# Side-chain replacements in a minibinder against human erythropoietin

The target is human erythropoietin: APPRLICDSRVLERYLLEAKEAENITTGCAEHCSLNENITVPDTKVNFYAWKRMEVGQQAVEVWQGLALLSEAVLRGQALLVNSSQPWEPLQLHVDKAVSGLRSLTTLLRALGAQKEAISPPDAASAAPLRTITADTFRKLFRVYSNFLRGKLKLYTGEACRTGDR

The starting binder is: DFIPRFIHLYFGDPDDDDEESLQPTAYWFADWFLRRGYTDVDQVDPDEAMRKFRISRAQYERIASSLREFLRRQ

The two are predicted to dock like this:
């Protein structure tokens, strides 16, 4: 079977480390890193007992919902930064990387699901409420990004990649 | 289940402010710890762990002290 790139631990690790770097460079930059608005982001806390009991399809729904919301949030942050009168180059760089990273991850996750008739990203009436919190700083936004990737995304891909001989 | 129990006891308080959540990092730290065959936190090279997980010394010490206490109670 064709290799599913997201199942290569080195591929996923690169995204995880990049997200963590973004979080780390914003530690301590309160006023320079304000979003000046509250942006809705996914709650990244995981109940690991409950997660272990979920079917992979249920995990996928949580991941796709969170990924979609997080992608919107990072794009909003990017737009706010473009209109800023005080650009800070490291912040701009990491926001751009996050936009690109989430886009690439979305593509890789679609490839992961294609062989199993996996549920497409939820774009219709799956109205199950996604738990959300807010971010009003780029530090919080990147912390959510980093924790989402290291938490739900890594857990889901580990399980999905394990189902079989790959 | 070693890792879920560790996380539940030391990183699973739903009422905690998410100010500096280390929950996912702690999960994978414990996974890495077990995969390396370690049985004692003192076997870990802190500099290696901080580089691998991209965490500060303070963050490392928080995870490590929690894992040390968890292992002591086993």
């Amino acid at each position: 079977a064709p290799p599913r790139l997201i199942c290569d631990s080195r591929v996923l690790e690169r995204y995880l480390l990049e997200a963590k770097e973004a979080e780390n460079i914003t530690t301590g930059c309160a006023e320079h890193c304000s979003l000046n608005e509250n942006i809705t982001v996914p709650d990244t806390k995981v109940n690991f007992y409950a997660w272990k009991r979920m079917e992979v399809g249920q995990q996928a729904v949580e991941v796709w919902q969170g990924l979609a919301l997080l992608s919107e949030a990072v794009l909003r942050g990017q737009a706010l930064l473009v209109n800023s009168s005080q650009p800070w180059e490291p912040l701009q760089l990491h926001v751009d990387k996050a936009v690109s990273g989430l886009r690439s991850l979305t593509t890789l996750l679609r490839a992961l699901g294609a062989q199993k008739e996996a549920i497409s990203p939820p774009d219709a009436a799956s109205a199950a409420p996604l738990r959300t919190i807010t971010a009003d700083t780029f530090r919080k936004l990147f912390r959510v990004y980093s924790n989402f990737l290291r938490g739900k995304l890594k857990l889901y891909t580990g399980e999905a990649c394990r189902t079989g001989d790959r | 289940d070693f890792i879920p129990r560790f996380i539940h006891l030391y990183f699973g308080d739903p009422d905690d402010d998410d100010e500096e959540s280390l929950q996912p990092t702690a999960y994978w730290f414990a996974d890495w710890f077990l995969r390396r065959g370690y049985t004692d936190v003192d076997q870990v090279d802190p500099d290696e762990a901080m580089r691998k997980f991209r965490i500060s010394r303070a963050q490392y010490e928080r995870i490590a002290s929690s894992l040390r206490e968890f292992l002591r109670r086993q």

Every structure and effect on binding described here is a computer prediction, not a measurement.

1. Pro14Gly+Gln23Met alters a loop proline that grazes target Lys45 and a helix 2 glutamine that lies against target Phe48 and hydrogen-bonds to the backbone of target Val46. The binder bearing both is predicted to fall far short of its parent, the starting design. No reliable binding geometry emerges, so contacts cannot apportion the loss.

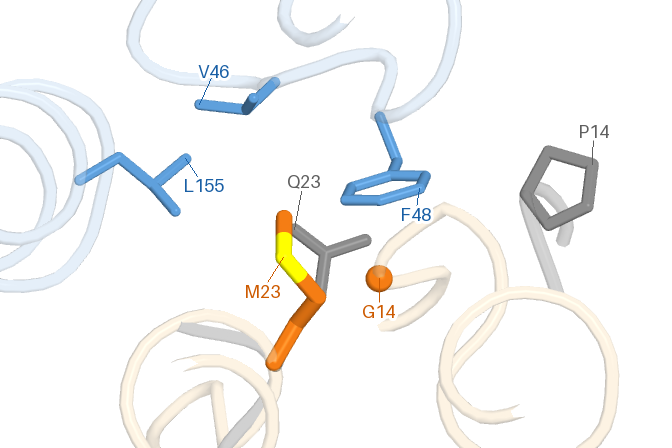
Pro14Gly+Gln23Met, with the parent overlaid on the new pose, old side chains in gray, new ones in orange, and target Val46, Phe48 and Leu155 in blue. Only one of the repeated predictions is pictured each time, with dashes for its possible hydrogen bonds; some don't hold up in repeat predictions, and the text doesn't count them.

2. Gln23Met alone removes the same hydrogen-bonding amide while keeping Pro14. The replacement compromises predicted affinity. The binder sits differently, with Met23 against target Phe48 and Leu155, suggesting that in this parent the bond to Val46 helps set the orientation.

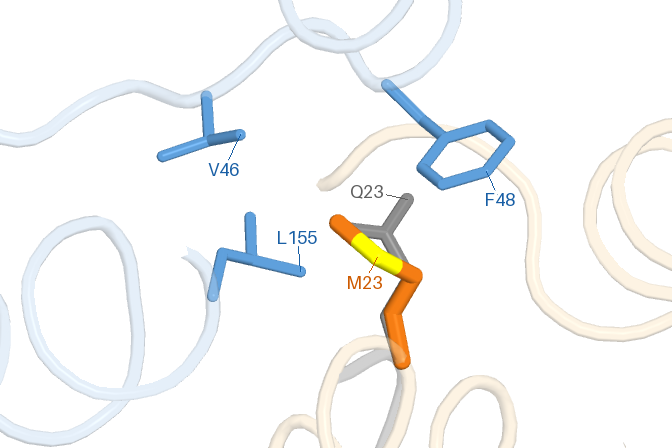
Gln23Met, with the parent overlaid on the new pose, near target Val46, Phe48 and Leu155.

3. Ser21Asp replaces a helix 2 serine in marginal contact with target Arg143 and Asn147. The variant shows improved binding in the model and becomes the parent. Asp21 forms a salt bridge with target Lys45 and hydrogen-bonds to Asn147, while binder Gln23 also meets Lys45. A carboxylate probably suits this basic neighborhood better than a hydroxyl.

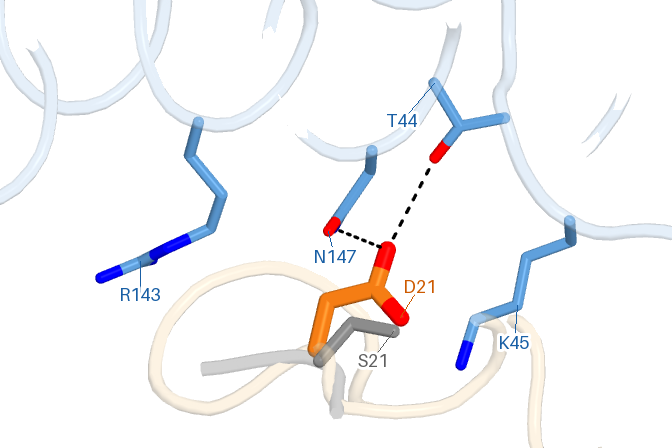
Ser21Asp with target Thr44, Lys45, Arg143 and Asn147.

4. Arg5Glu reverses the charge of a helix 1 residue that brushes target Tyr49. The model suggests that this leaves affinity about where it was, and the parent stands. Glu5 remains peripheral. New contacts elsewhere, including a salt bridge from binder Asp16 to target Lys45, bring no evident benefit.

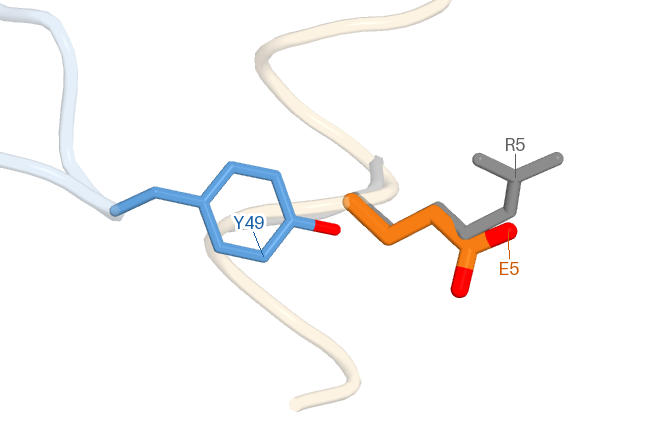
Arg5Glu beside target Tyr49.

5. Gln23Met+Pro24Leu changes neighbors in helix 2: the glutamine touches target Lys45, Val46 and Phe48, and the proline rests on target Asn147, Arg150 and Gly151. The result is predicted to be a tighter binder than the parent, and both replacements are carried forward. Met23 lies against Phe48, and Leu24 against Asn147 and Arg150. Binder Asp21 loses its bonds to Lys45 and Asn147, but binder Asp17 and Asp18 engage target Arg143, and Glu20 hydrogen-bonds to target Thr44. Leucine offers more nonpolar surface and the backbone NH that proline lacks, which may help this acidic stretch settle differently. It is not tested alone, however, and the earlier setback with Gln23Met comes from a different parent, so credit belongs to the pair.

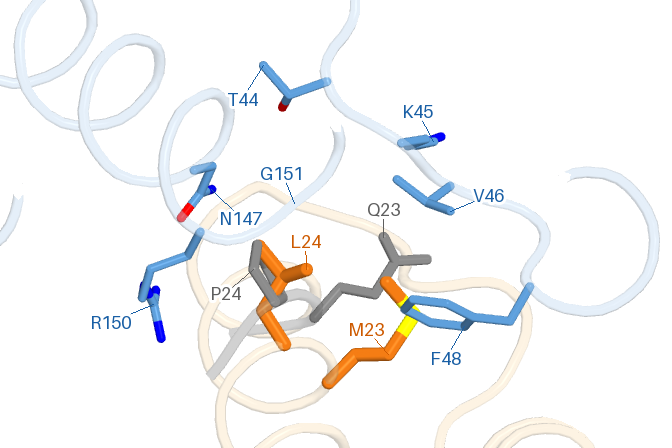
Gln23Met+Pro24Leu with target Thr44, Lys45, Val46, Phe48, Asn147, Arg150 and Gly151.

6. Asp1Glu+Arg5Ala lengthens the terminal acid, which touches target Tyr49 and pairs with target Lys52, and trims the arginine that skims Tyr49. The binder bearing both is predicted to perform like the parent and is set aside. Glu1 keeps the salt bridge and Ala5 still scarcely reaches Tyr49, consistent with position 5 contributing little.

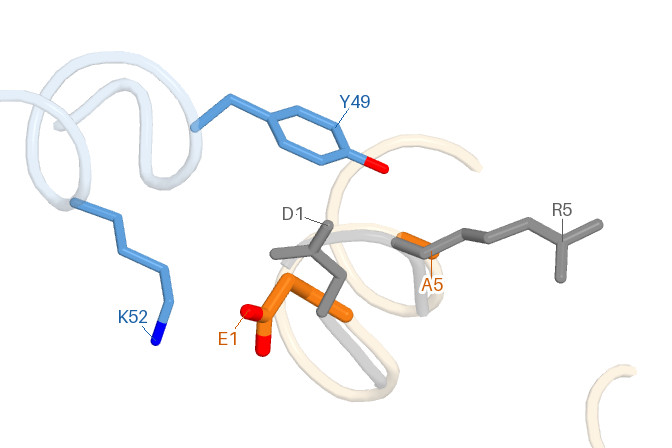
Asp1Glu+Arg5Ala near target Tyr49 and Lys52.

7. Asp21Trp+Leu24Val changes two helix 2 residues. The aspartate now pairs with target Lys20 and Arg150, close to the like charge of target Glu23, and the leucine covers target Asn147 and Arg150. The double replacement weakens computed affinity and is dropped. Trp21 lies against target Arg143 and Arg150, with a backbone hydrogen bond to the latter, while Val24 retains only Arg150. Lost charge pairing or valine's shorter reach and poorer helix propensity could be responsible.

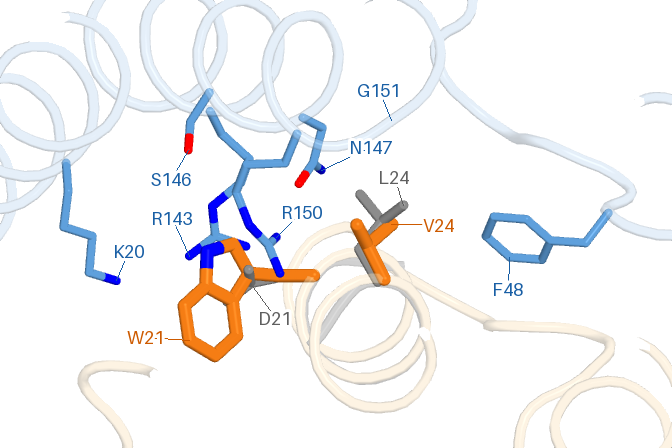
Asp21Trp+Leu24Val among target residues including Lys20, Arg143, Asn147 and Arg150.

8. Met50Ile exchanges a helix 3 residue that has no persistent contact with the target. The variant shows essentially unchanged predicted binding and is not kept. Ile50 also stays off the interface, which probably explains the indifference.

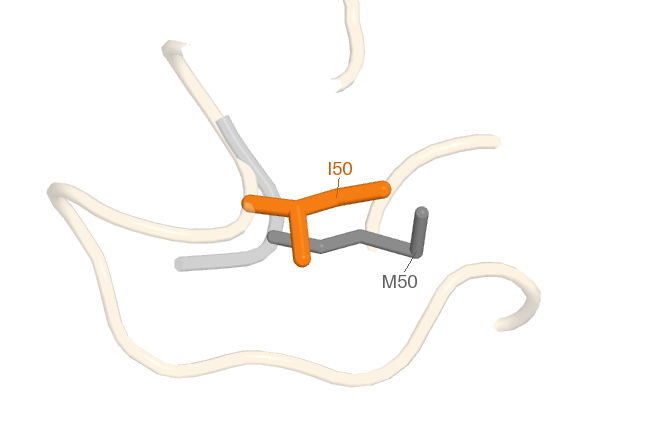
Met50Ile, with no target residue near enough to draw.

9. Asp21Trp alone removes the carboxylate paired with target Lys20 and Arg150. The model puts affinity at about its previous level, so Asp21 stays. Trp21 leans on target Arg143, and binder Leu24 and Trp28 gain contacts with target Gly151 and Arg150, respectively, although binder Thr25 loses its hydrogen bond to Arg150. Added packing and relief of repulsion from target Glu23 may offset the lost bonds. The comparison points to Leu24Val as the liability in variant 7, at least alongside Trp21.

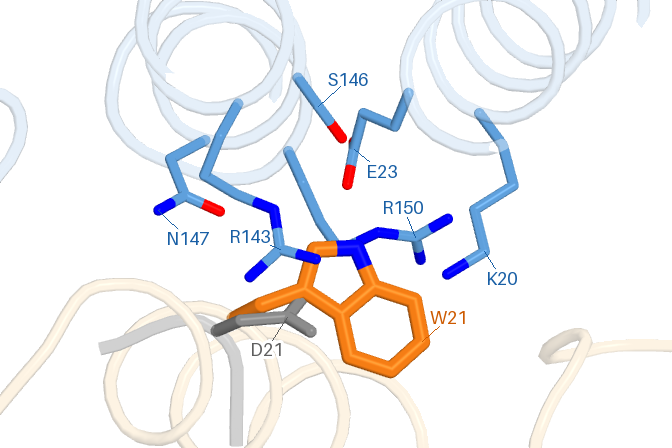
Asp21Trp with target Lys20, Glu23, Arg143, Ser146, Asn147 and Arg150.

10. Phe33Tyr adds a hydroxyl to a helix 2 ring with no lasting target contact. The resulting binder is expected to be about as tight as the parent, which is retained. Tyr33 likewise finds no steady partner on the target.

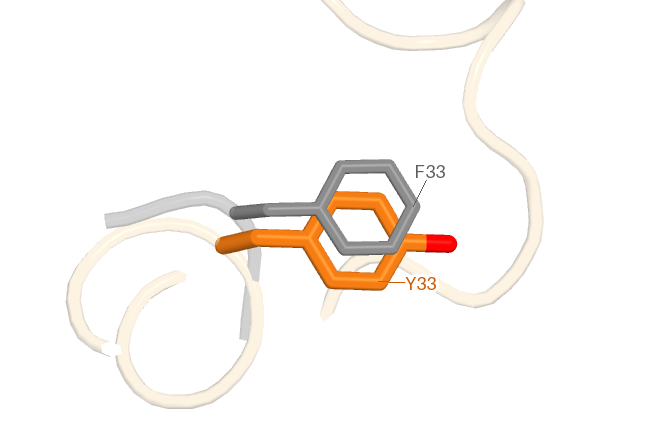
Phe33Tyr, with no target residue within drawing range.

11. Tyr27Phe removes the hydroxyl from a helix 2 ring lying against target Phe48 and Leu155. The binder bearing it performs like the parent in the model and is not adopted. Phe27 keeps both contacts, suggesting that the ring does the work on this nonpolar patch.

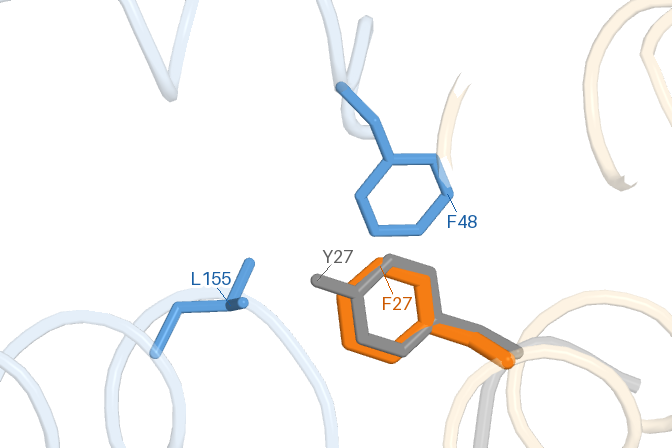
Tyr27Phe beside target Phe48 and Leu155.

12. Glu20Leu replaces a helix 2 acid that lies along target Thr44, Lys45 and Asn147 and hydrogen-bonds to Thr44. The replacement spares predicted affinity but does not displace the parent. Leu20 touches the same residues without the hydrogen bond, so filling this space may matter more than charge.

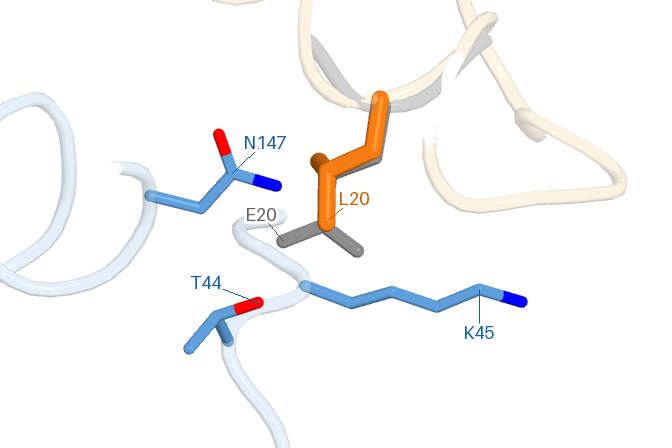
Glu20Leu with target Thr44, Lys45 and Asn147.

13. Pro4Val changes a helix 1 proline seated on target Phe48 and Tyr49. The variant shows much the same computed binding, and Pro4 remains. Val4 keeps both contacts and adds target Lys52, whose salt bridge to binder Asp1 disappears. Either compact nonpolar residue seems adequate against these rings.

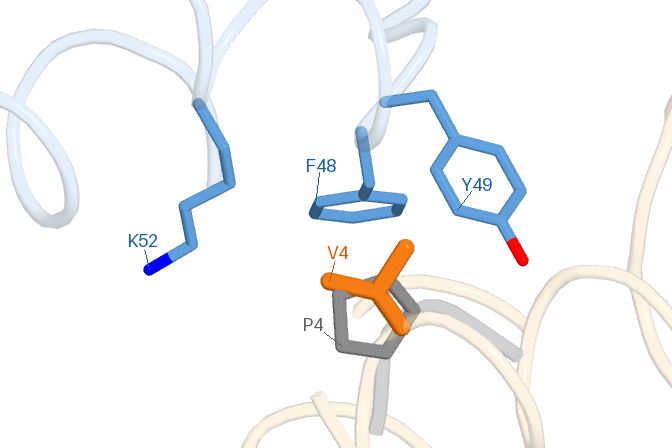
Pro4Val near target Phe48, Tyr49 and Lys52.

14. Asp18Trp+Tyr27Lys removes from helix 2 both an acid paired with target Arg143 and the ring against target Phe48 and Leu155. The model suggests that this leaves affinity far lower than before, and the variant is discarded. Its placement is too uncertain to assign contacts. Putting a charge on the nonpolar patch is a plausible cause, but so is trading a salt bridge for a bulky indole.

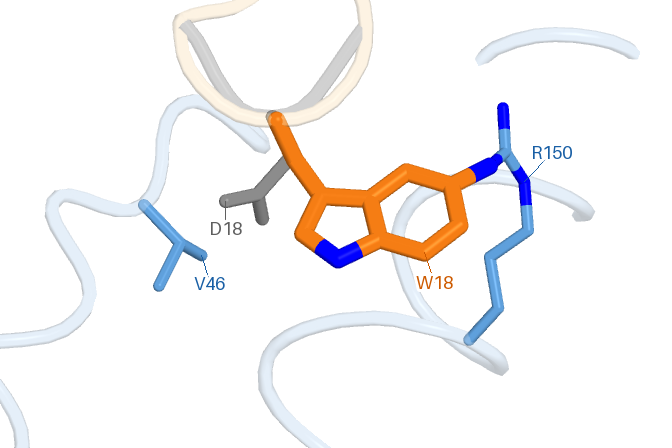
Asp18Trp, with the parent overlaid on the new pose, and target Val46 and Arg150.

15. Asp21Glu adds a methylene to the acid that pairs with target Lys20 and Arg150 near target Glu23. The result is a tighter predicted binder than the parent and takes its place. Glu21 keeps both salt bridges, adds another to target Arg143, and no longer crowds Glu23. Binder Leu24 gains target Gly151, while binder Thr25 loses its hydrogen bond to Arg150. The longer reach probably positions the charge better within the basic cluster, an advantage tryptophan cannot offer.

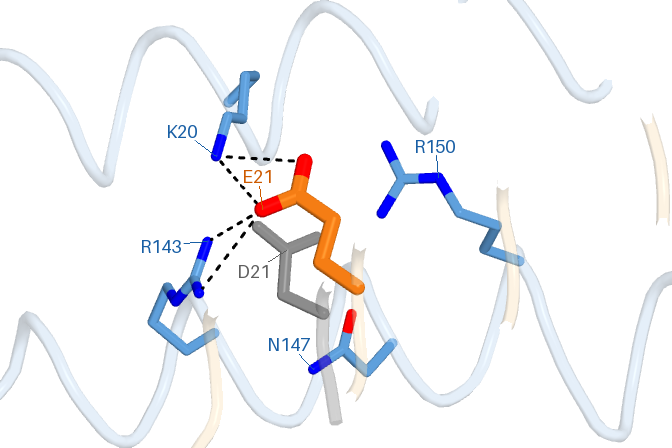
Asp21Glu with target Lys20, Arg143, Asn147 and Arg150.

16. Thr25Tyr+Trp28Glu alters a helix 2 threonine that now only grazes target Arg150, and a tryptophan that hydrogen-bonds to that arginine's backbone and covers target Lys154 and Leu155. The binder bearing both is predicted to underperform the parent. Tyr25 rests on Arg150, and Glu28 forms salt bridges with Arg150 and Lys154. However, the indole's hydrogen bond and Leu155 contact vanish, binder Glu21 loses its bridges to target Arg143 and Arg150, and binder Pro4 leaves target Phe48. The new ion pairs may compete with existing ones and fail to repay the lost packing, although neither replacement is isolated.

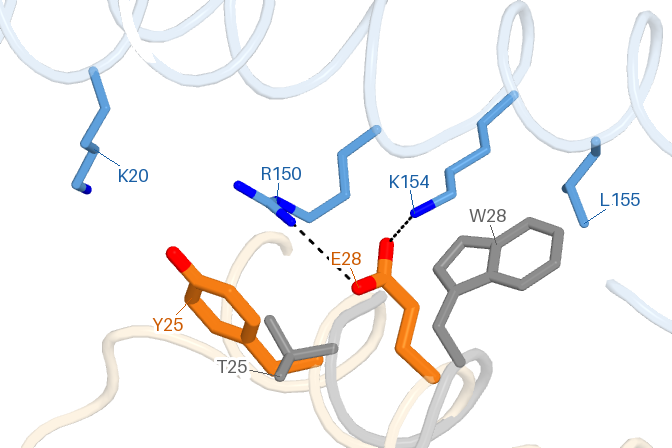
Thr25Tyr+Trp28Glu with target Lys20, Arg150, Lys154 and Leu155.

The best design is variant 15, which differs from the start by Ser21Glu+Gln23Met+Pro24Leu and is predicted to bind far better, with a confidently modelled interface: DFIPRFIHLYFGDPDDDDEEELMLTAYWFADWFLRRGYTDVDQVDPDEAMRKFRISRAQYERIASSLREFLRRQ

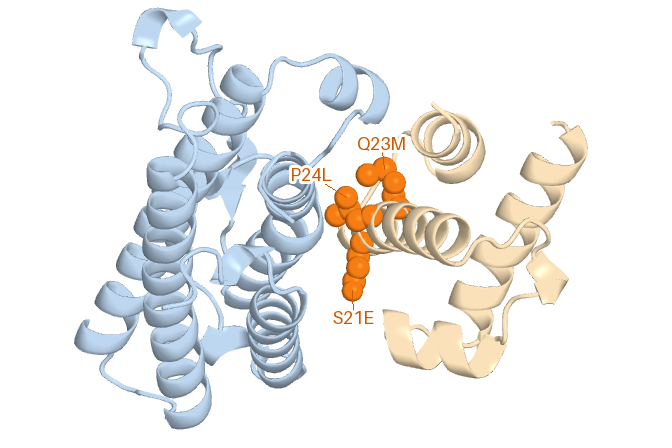
The final complex, with erythropoietin in pale blue, the binder in pale orange, and side chains that differ from the start as orange spheres.

The predictions favor a binder that combines nonpolar packing with well-placed acids. Binder Pro4, Ile7, Met23 and Tyr27 gather around target Phe48, while Tyr27 and Trp28 cover target Leu155. Position 4 accepts proline or valine, and position 27 tyrosine or phenylalanine. Leucine at 24, introduced with methionine at 23, suits the surface formed by target Asn147, Arg150 and Gly151. Binder Asp17, Asp18 and Glu21 meet the target's basic cluster of Lys20, Lys140, Arg143 and Arg150, with glutamate the best residue tried at 21. Position 20 tolerates leucine, and the replacements tried at 1, 5, 33 and 50 make little difference.

The predictions disfavor Gln23Met on its own in the starting design, and appear to disfavor valine at 24. They also caution against glycine at 14, tryptophan at 18, tyrosine at 25 and charged residues in place of the rings at 27 and 28, though each of these warnings rests on a paired replacement.